Side-chain swaps in a nanobody against a Penicillium AA1-like domain

The starting design is a 125-residue nanobody that sits on an AA1-like domain-containing protein from Penicillium angulare, holding it with CDR3 and CDR2. All structures and binding outcomes here are computed, and none comes from an assay.

Target: MKAIYILSALVGTVLSSPAPLPWERPYVTMSFSNDLSGTPAPITVNVPANNISHDITEGGPNKYVSSVQLTDQSHASPNFECRVKVSGPFEYESTLTPSRTFISFGKQVLLNSVSVRCDNH

Starting nanobody: EVQLLESGGGLVQPGGSLRLSCAASGRTSSIYATGWFRQAPGKGREFVATILVSNGYTYYGDSVKGRFTISRDNSKNTAYLQMNSLRAEDTAVYYCAAQRPFDLGYTDPGAYDYWGQGTQVTVSS

Backbone model:
């Protein structure tokens, strides 16, 4: 009978409210802009870190961009990796990571020719 | 905080039409996309459609493409799902959902931050 009293107090304190894990559905936030000088009109998207390639179509058929920047990585593991690929006559591929948060394509490309694939490692 | 309220569900014959509404209230300026999912008995939630708030670009599930049209009235913070050429397999509870910002995994229910209570659509002769 006396042991029941001690157990109920410890159980209540220990289990009371773990916050959801920050990567329960891991993702990163990317901002695409058309400005080699850094003055963009950006398109911002969340990219799930599920190792699936996603095309960037929400800018429509006529949106040009020249760079991409990670703007929020707080919802992914510290070891995430995103591959950014530009398709067309001139293929281009590079990687965003926690330590490399910016890619310049070196020219204007159609946003709908860009795909991203993020892995949460 | 955002609240979503669906309306417009009901009983309809095969080949008929129905229009669902999703009214958003609260901090609606934080919503970047509004969409619809549906759940038939014993199944998971299936992606139906989503629309971006800023530019009206739309996405559809393969099973409804060509028959359903999503639209939005920005002045009323309301999204609509026009459902035409309805079939028995369209019978489900339809849920409105919203996300911020637009998530490229938009067919995943986990990409949506806010959910309505659902409205029943029944297609039966």
């Amino acid at each position: 009978m006396k042991a029941i009293y001690i157990l109920s107090a410890l159980v209540g304190t220990v289990l009371s409210s773990p916050a959801p894990l920050p990567w329960e559905r891991p993702y990163v936030t990317m901002s695409f802009s058309n400005d080699l000088s850094g003055t963009p009109a950006p398109i911002t998207v969340n990219v799930p870190a599920n190792n699936i390639s996603h095309d960037i179509t929400e800018g429509g058929p006529n949106k040009y961009v020249s760079s991409v920047q990670l703007t929020d990585q707080s919802h992914a593991s510290p070891n995430f990796e995103c591959r950014v690929k530009v398709s067309g006559p001139f293929e281009y591929e590079s990687t965003l990571t926690p330590s490399r948060t910016f890619i310049s394509f070196g020219k204007q490309v159609l946003l709908n020719s860009v795909s991203v694939r993020c892995d949460n490692h | 905080e955002v609240q979503l309220l669906e309306s417009g569900g009901g009983l309809v014959q095969p080949g008929g039409s129905l229009r669902l509404s999703c009214a958003a209230s609260g901090r609606t300026s934080s919503i970047y996309a509004t969409g619809w999912f549906r759940q038939a008995p014993g199944k998971g939630r299936e992606f139906v459609a989503t629309i971006l708030v800023s530019n009206g670009y739309t996405y559809y599930g393969d099973s409804v493409k060509g028959r359903f049209t999503i639209s939005r009235d920005n002045s009323k913070n309301t999204a609509y799902l026009q459902m035409n050429s309805l079939r028995a397999e369209d019978t489900a509870v339809y849920y409105c959902a919203a996300q911020r910002p637009f998530d490229l995994g938009y067919t995943d229910p986990g990409a949506y931050d806010y959910w309505g209570q659902g409205t029943q659509v029944t297609v039966s002769s």

Numbering is sequential along each chain, not an antibody scheme. In the nanobody's CDR3, Phe102 and Leu104 form backbone hydrogen bonds with Asn46 on a target strand, and Pro101 and Asp103 rest against that same residue. Leu104 nestles among the target's Val45, Val47, His54 and Ile56, while Asp103 and Asp108 form salt bridges with target Arg25. The target's Glu58, on a loop, lies against Phe102 and CDR2's Leu52, and its backbone hydrogen-bonds to CDR2's Asn55.

Every swap is in the nanobody, and each variant is built on and compared with the running best, initially this design.

1. F102Y and A111G, both in CDR3, bring a large predicted loss. Phe102 lies against target Glu58 and Ala111 just grazes target Arg25, but the variant has no reliable placement. Tyrosine adds a hydroxyl and glycine frees the backbone; which matters is unresolved. The starting design stays.

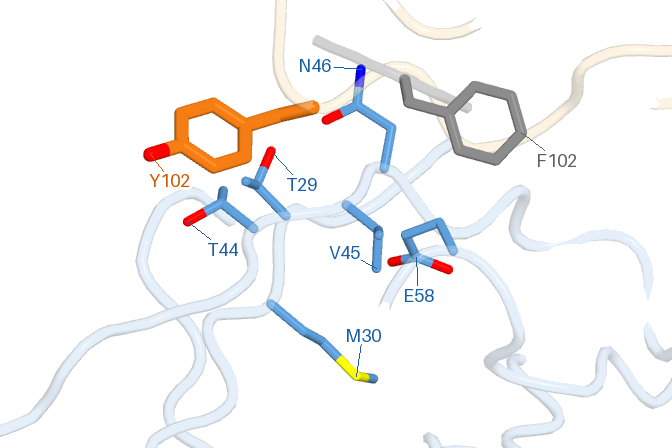
F102Y overlaid on the earlier pose near target Val45, Asn46 and Glu58, with the old side chain gray, the new one orange and target residues blue. Here and below, any dashes link polar atoms that lie close in one sampled model; the text follows the consensus of the predictions, so the two can differ.

2. With Y57W in CDR2 and R100W in CDR3, predicted affinity is far lower. The nanobody's Tyr57 only brushes target Thr57 and Glu58, and Arg100 brushes target Asn46. The bulky indoles may crowd the interface rim, though the variant's position is too uncertain to tell. Both are dropped.

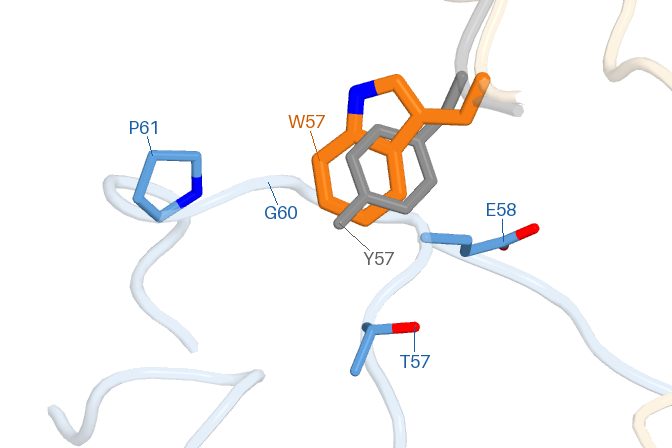
Y57W with target Thr57, Glu58, Gly60 and Pro61.

3. Y57F paired with A111G underperforms badly in silico and is discarded. The swaps remove only a hydroxyl and a methyl, yet no dependable complex emerges. The faint original contacts of Tyr57 and Ala111 do not explain so large an effect.

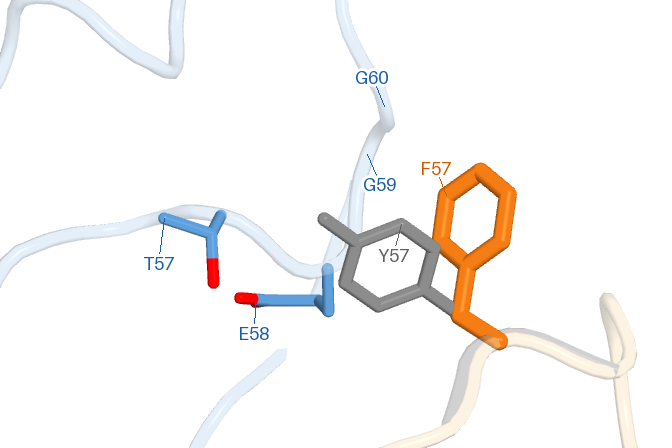
Y57F overlaid on the earlier pose beside target Thr57 through Gly60.

4. F102N and T107I, in CDR3, are predicted to diminish binding sharply. Thr107 has no lasting hold on the target, whereas Phe102 covers target Glu58. Small, polar asparagine plausibly cannot replace that ring, but the swaps come together and the pose is unresolved. Neither is kept.

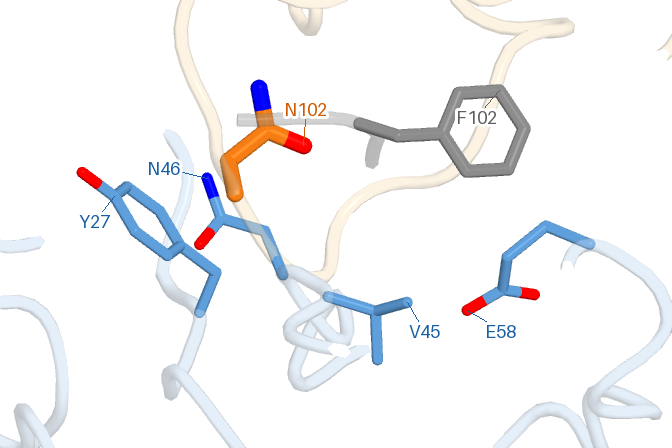
F102N overlaid on the earlier pose near target Val45, Asn46 and Glu58.

5. P101H with F102Y, side by side in CDR3, gives a predicted gain and becomes the running best. His101 touches target Asn46 more lightly than proline does. Tyr102 keeps the backbone pairing with Asn46, extends its packing to target Ile43 and Val45, and hydrogen-bonds to the Glu58 backbone, presumably through its hydroxyl. The nanobody's Tyr32 and Ser54 now bond to Glu58 and Gly110 to Arg25, while the Leu52 packing, Asn55 bond and Asp108 salt bridge lapse. F102Y also appears in variant 1, so its partner swap evidently matters.

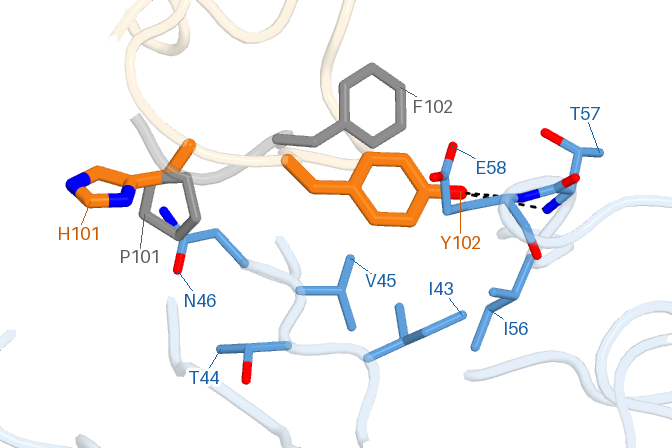
P101H and F102Y with target Ile43, Val45, Asn46 and Glu58.

6. For S54G in CDR2 with A111G, the result is a predicted loss. Glycine lacks the hydroxyl with which Ser54 bonds to target Glu58, and Gly111 skims target Arg25 much as alanine does. The Tyr32 bond to Glu58 and Tyr102's contact with target Ile43 also go, although Asp108 regains its salt bridge. A looser grip on Glu58 is a plausible cause. Variant 5 stands.

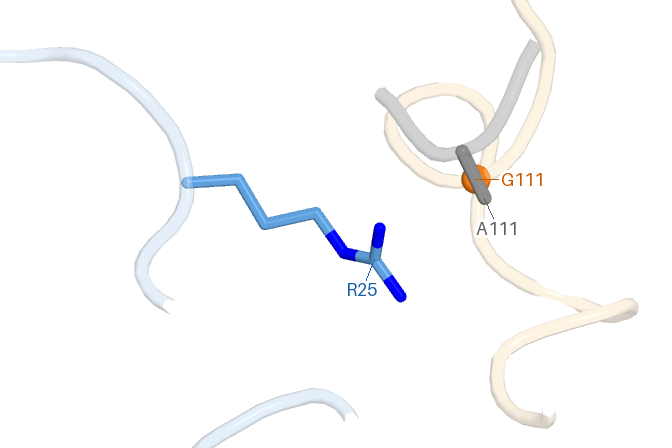
A111G beside target Arg25.

7. Y102I and A111Q leave predicted affinity much lower, with no trustworthy pose, and are not carried forward. Branched isoleucine has neither the flat ring nor the hydroxyl that Tyr102 brings to target Glu58. Glutamine also adds bulk near target Arg25, so either swap could be responsible.

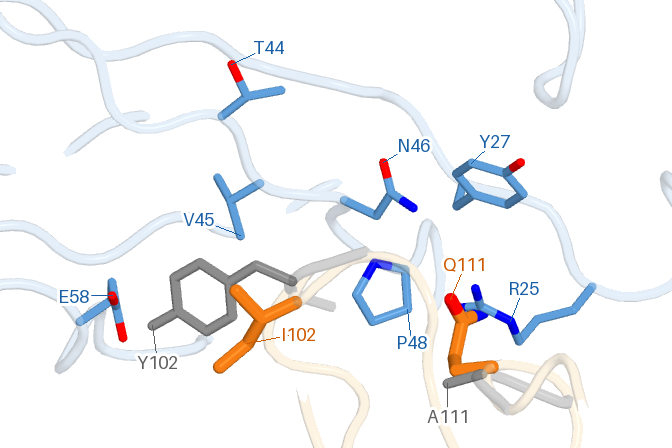
Y102I and A111Q overlaid on the earlier pose near target Arg25, Val45, Asn46 and Glu58.

8. D103T plus L104S, in the middle of CDR3, produces a steep predicted loss. Threonine cannot replace Asp103's salt bridge to target Arg25, and serine is too small and polar to fill Leu104's place against target Val45, Val47 and His54. Losing both anchors probably explains why the variant finds no settled position. It is set aside.

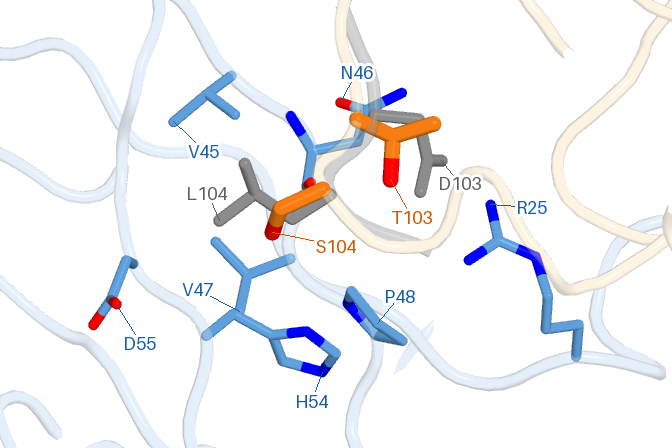
D103T and L104S overlaid on the earlier pose near target Arg25, Val45, Val47 and His54.

9. L52I in CDR2 and D103V are predicted to diminish binding greatly, so variant 5 remains. Leu52 is only just in reach of target Glu58 here, and isoleucine is a modest change. Valine removes a charge paired with target Arg25, making it the likelier cause, though no credible complex is available to check.

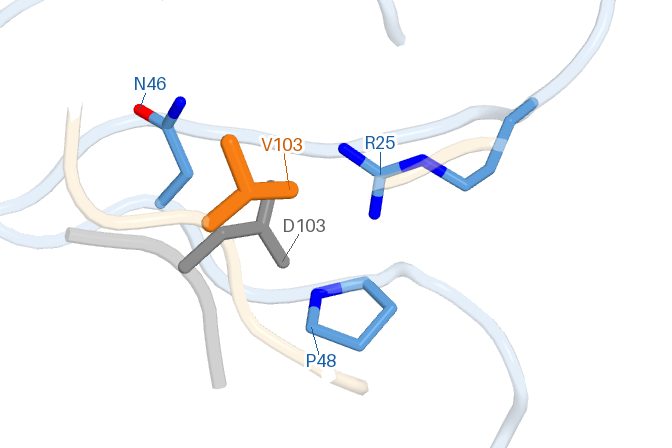
D103V overlaid on the earlier pose near target Arg25, Asn46 and Pro48.

10. Y32K in CDR1 and Q99M in CDR3 together outperform the running best in silico and replace it. Lys32 gives up tyrosine's hydrogen bond to target Glu58, and position 99 has no persistent target contact before or after. Leu52 and Asn55 re-engage Glu58, and Asp108 again pairs with target Arg25. Meanwhile Ser54 loses its bond, and Tyr102 loses both target Ile43 and its bond to the Glu58 backbone. The benefit looks indirect, perhaps from loop repositioning or lysine's charge near the glutamate.

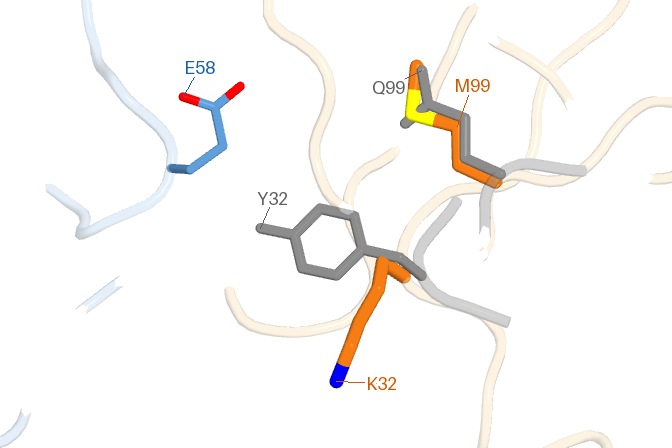
Y32K and Q99M with target Glu58.

11. N55S and Y57L, both in CDR2, leave predicted affinity about the same. Asn55's hydrogen bonds to the backbone of target Thr57 and Glu58 shrink to a glancing touch from the shorter serine. Tyr57 by now lies across target Thr57, Gly60 and Pro61, whereas leucine leans on Glu58. The new packing may offset the lost bonds. Variant 10 stays.

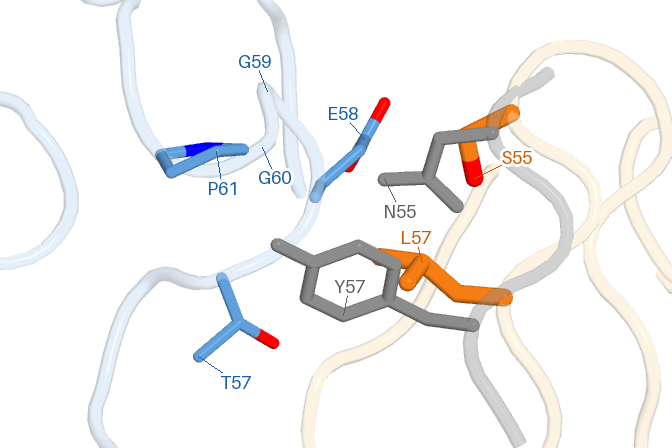
N55S and Y57L with target Thr57 through Pro61.

12. Combining Y57R with H101Y underperforms in silico. Arg57 keeps contact with target Thr57 but not Gly60 or Pro61, which may suit a flat ring better than a flexible, charged chain. Tyr101, like histidine, hardly reaches target Asn46, and neighbouring Tyr102 slips off target Val45. Either change could account for the loss, and neither is retained.

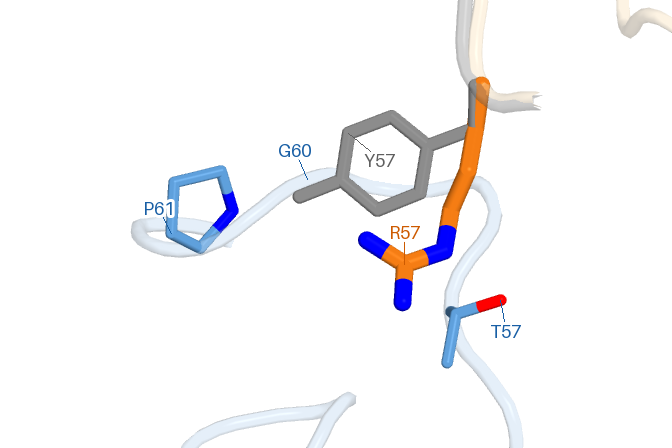
Y57R with target Thr57, Gly60 and Pro61.

13. Y57F and A111T bring a large predicted loss and are dropped. Phenylalanine keeps the ring that covers target Thr57, Gly60 and Pro61, yet the variant cannot be placed with confidence. Since leucine at 57 is tolerated in variant 11, suspicion falls more on the branched threonine at 111, though Ala111's slight contact with target Arg25 offers no explanation.

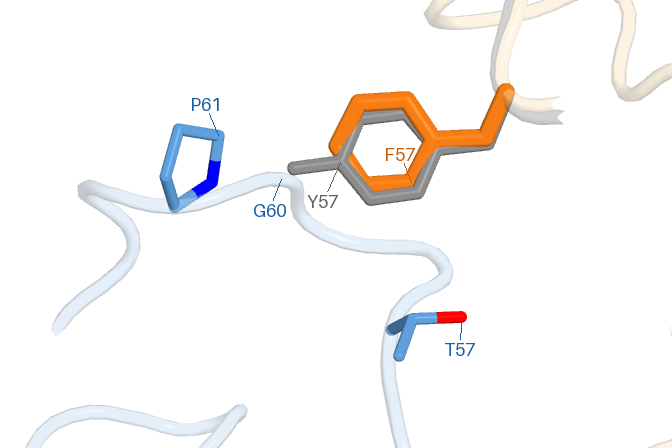
Y57F overlaid on the earlier pose near target Thr57, Gly60 and Pro61.

14. With D108Y and D113E in CDR3, predicted affinity is lower. Tyr108 rests against target Arg25 in place of a salt bridge, and position 113 makes no stable contact either way. Tyr102 recovers target Ile43, but Asn55 loses its bond to the target's Glu58 backbone. A ring seems a poorer partner for this arginine than a carboxylate. Variant 10 remains the running best.

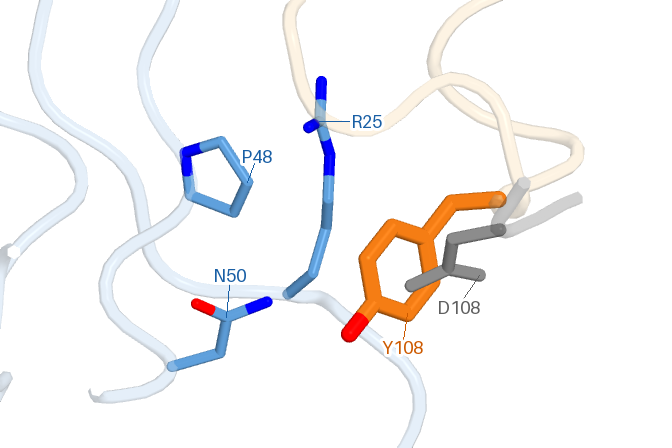
D108Y with target Arg25, Pro48 and Asn50.

15. L52S in CDR2 and Y106F in CDR3 are predicted to boost binding, and both are carried forward. Where Leu52 merely presses on target Glu58, Ser52 hydrogen-bonds to it, and Ser54 bonds to it again too. Tyr102 loses contact with target Val45, and position 106 has no regular target contact with either ring. Small hydroxyl side chains suit a carboxylate, so L52S is the likelier contributor, although it is not tested alone.

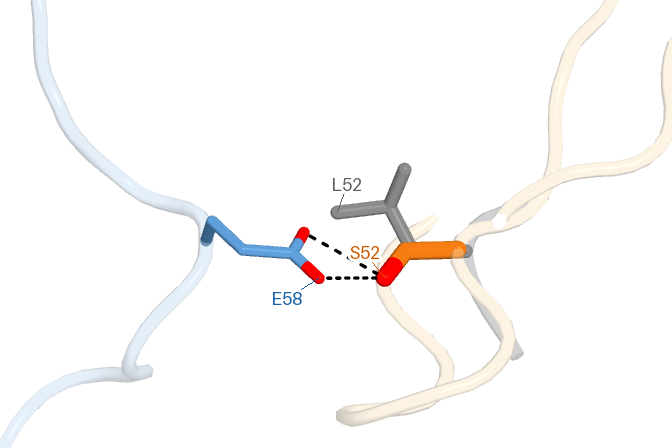
L52S beside target Glu58.

16. D103H with L104I underperforms heavily in silico, leaving no reliable pose. Histidine removes the negative charge facing target Arg25. Isoleucine stays hydrophobic but branches closer to the backbone, which could disturb Leu104's fit against target Val45, Val47 and His54, or its backbone bonds to Asn46 and His54. Variant 15 stands.

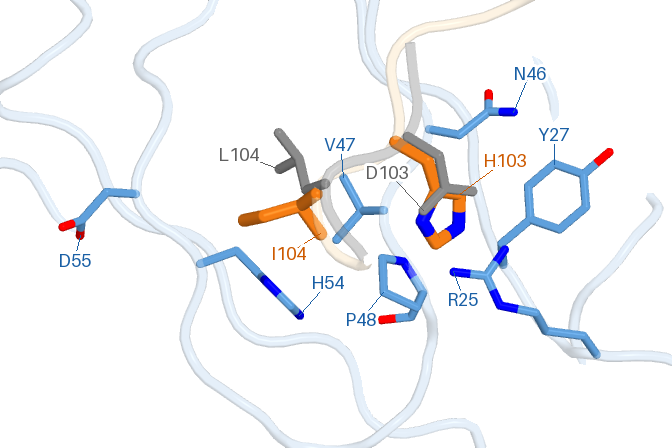
D103H and L104I overlaid on the earlier pose near target Arg25, Asn46, Val47 and His54.

17. S54G and A111G, repeated on this newer background, give a large predicted loss and are discarded. Ser54 now bonds to both the side chain and backbone of target Glu58, while Ala111 still only skims target Arg25. That larger role for serine may explain why the pair costs more than in variant 6, this time leaving the complex unresolved.

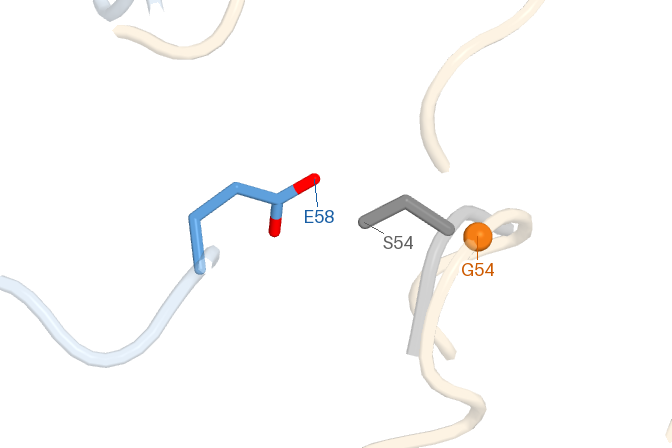
S54G overlaid on the earlier pose beside target Glu58.

18. V53T in CDR2 with A111G is predicted to diminish binding severely, and neither swap is kept. Val53 has no sustained target contact and Ala111 very little, so contacts do not explain why the variant lacks a dependable pose. An effect on loop shape is possible.

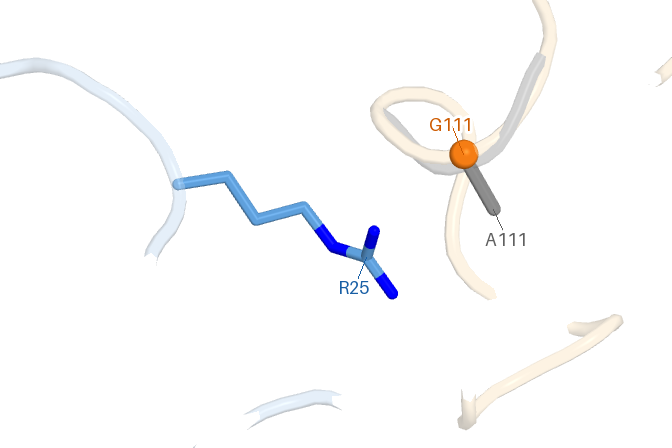
A111G overlaid on the earlier pose beside target Arg25.

The best design overall is variant 15, carrying Y32K, L52S, Q99M, P101H, F102Y and Y106F. It far outperforms the start in silico, and its interface is modelled with confidence.

Final nanobody: EVQLLESGGGLVQPGGSLRLSCAASGRTSSIKATGWFRQAPGKGREFVATISVSNGYTYYGDSVKGRFTISRDNSKNTAYLQMNSLRAEDTAVYYCAAMRHYDLGFTDPGAYDYWGQGTQVTVSS

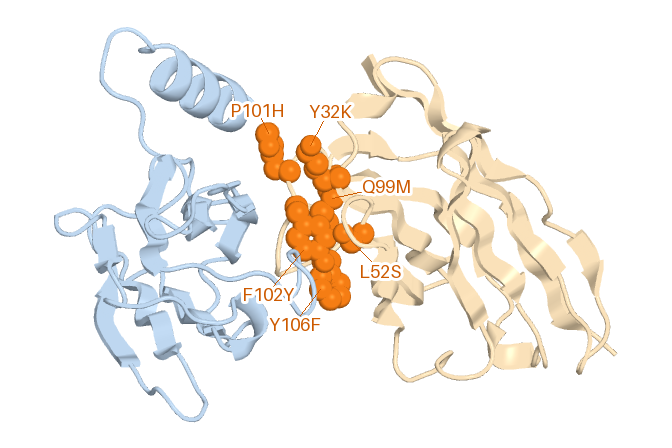
The whole final complex, with the target pale blue, the nanobody pale orange and side chains that differ from the start as orange spheres.

The predictions favor a binder whose CDR3 backbone pairs with target Asn46 through positions 102 and 104. They favor an aromatic ring at 102, tyrosine in the best design, against target Glu58, and leucine at 104 against target Val45, Val47 and His54. Target Arg25 appears to want acidic partners, Asp103 above all and Asp108 as well. Around Glu58, they favor small hydrogen-bond donors from CDR2: Ser52, Ser54 and Asn55. The nanobody's Tyr57 and Tyr59 complete that edge by packing against and hydrogen-bonding to target Thr57, respectively, although the combination of Ser55 and Leu57 is tolerated.

The predictions argue against removing the charge at 103 or 108, the ring at 102 or the hydroxyl at 54, and against making 104 polar or beta-branched. Ala111 is also best left alone: it hardly meets the target, yet every variant that changes it shows a predicted loss. Because all swaps come in pairs, these preferences are inferences from patterns, not isolated effects.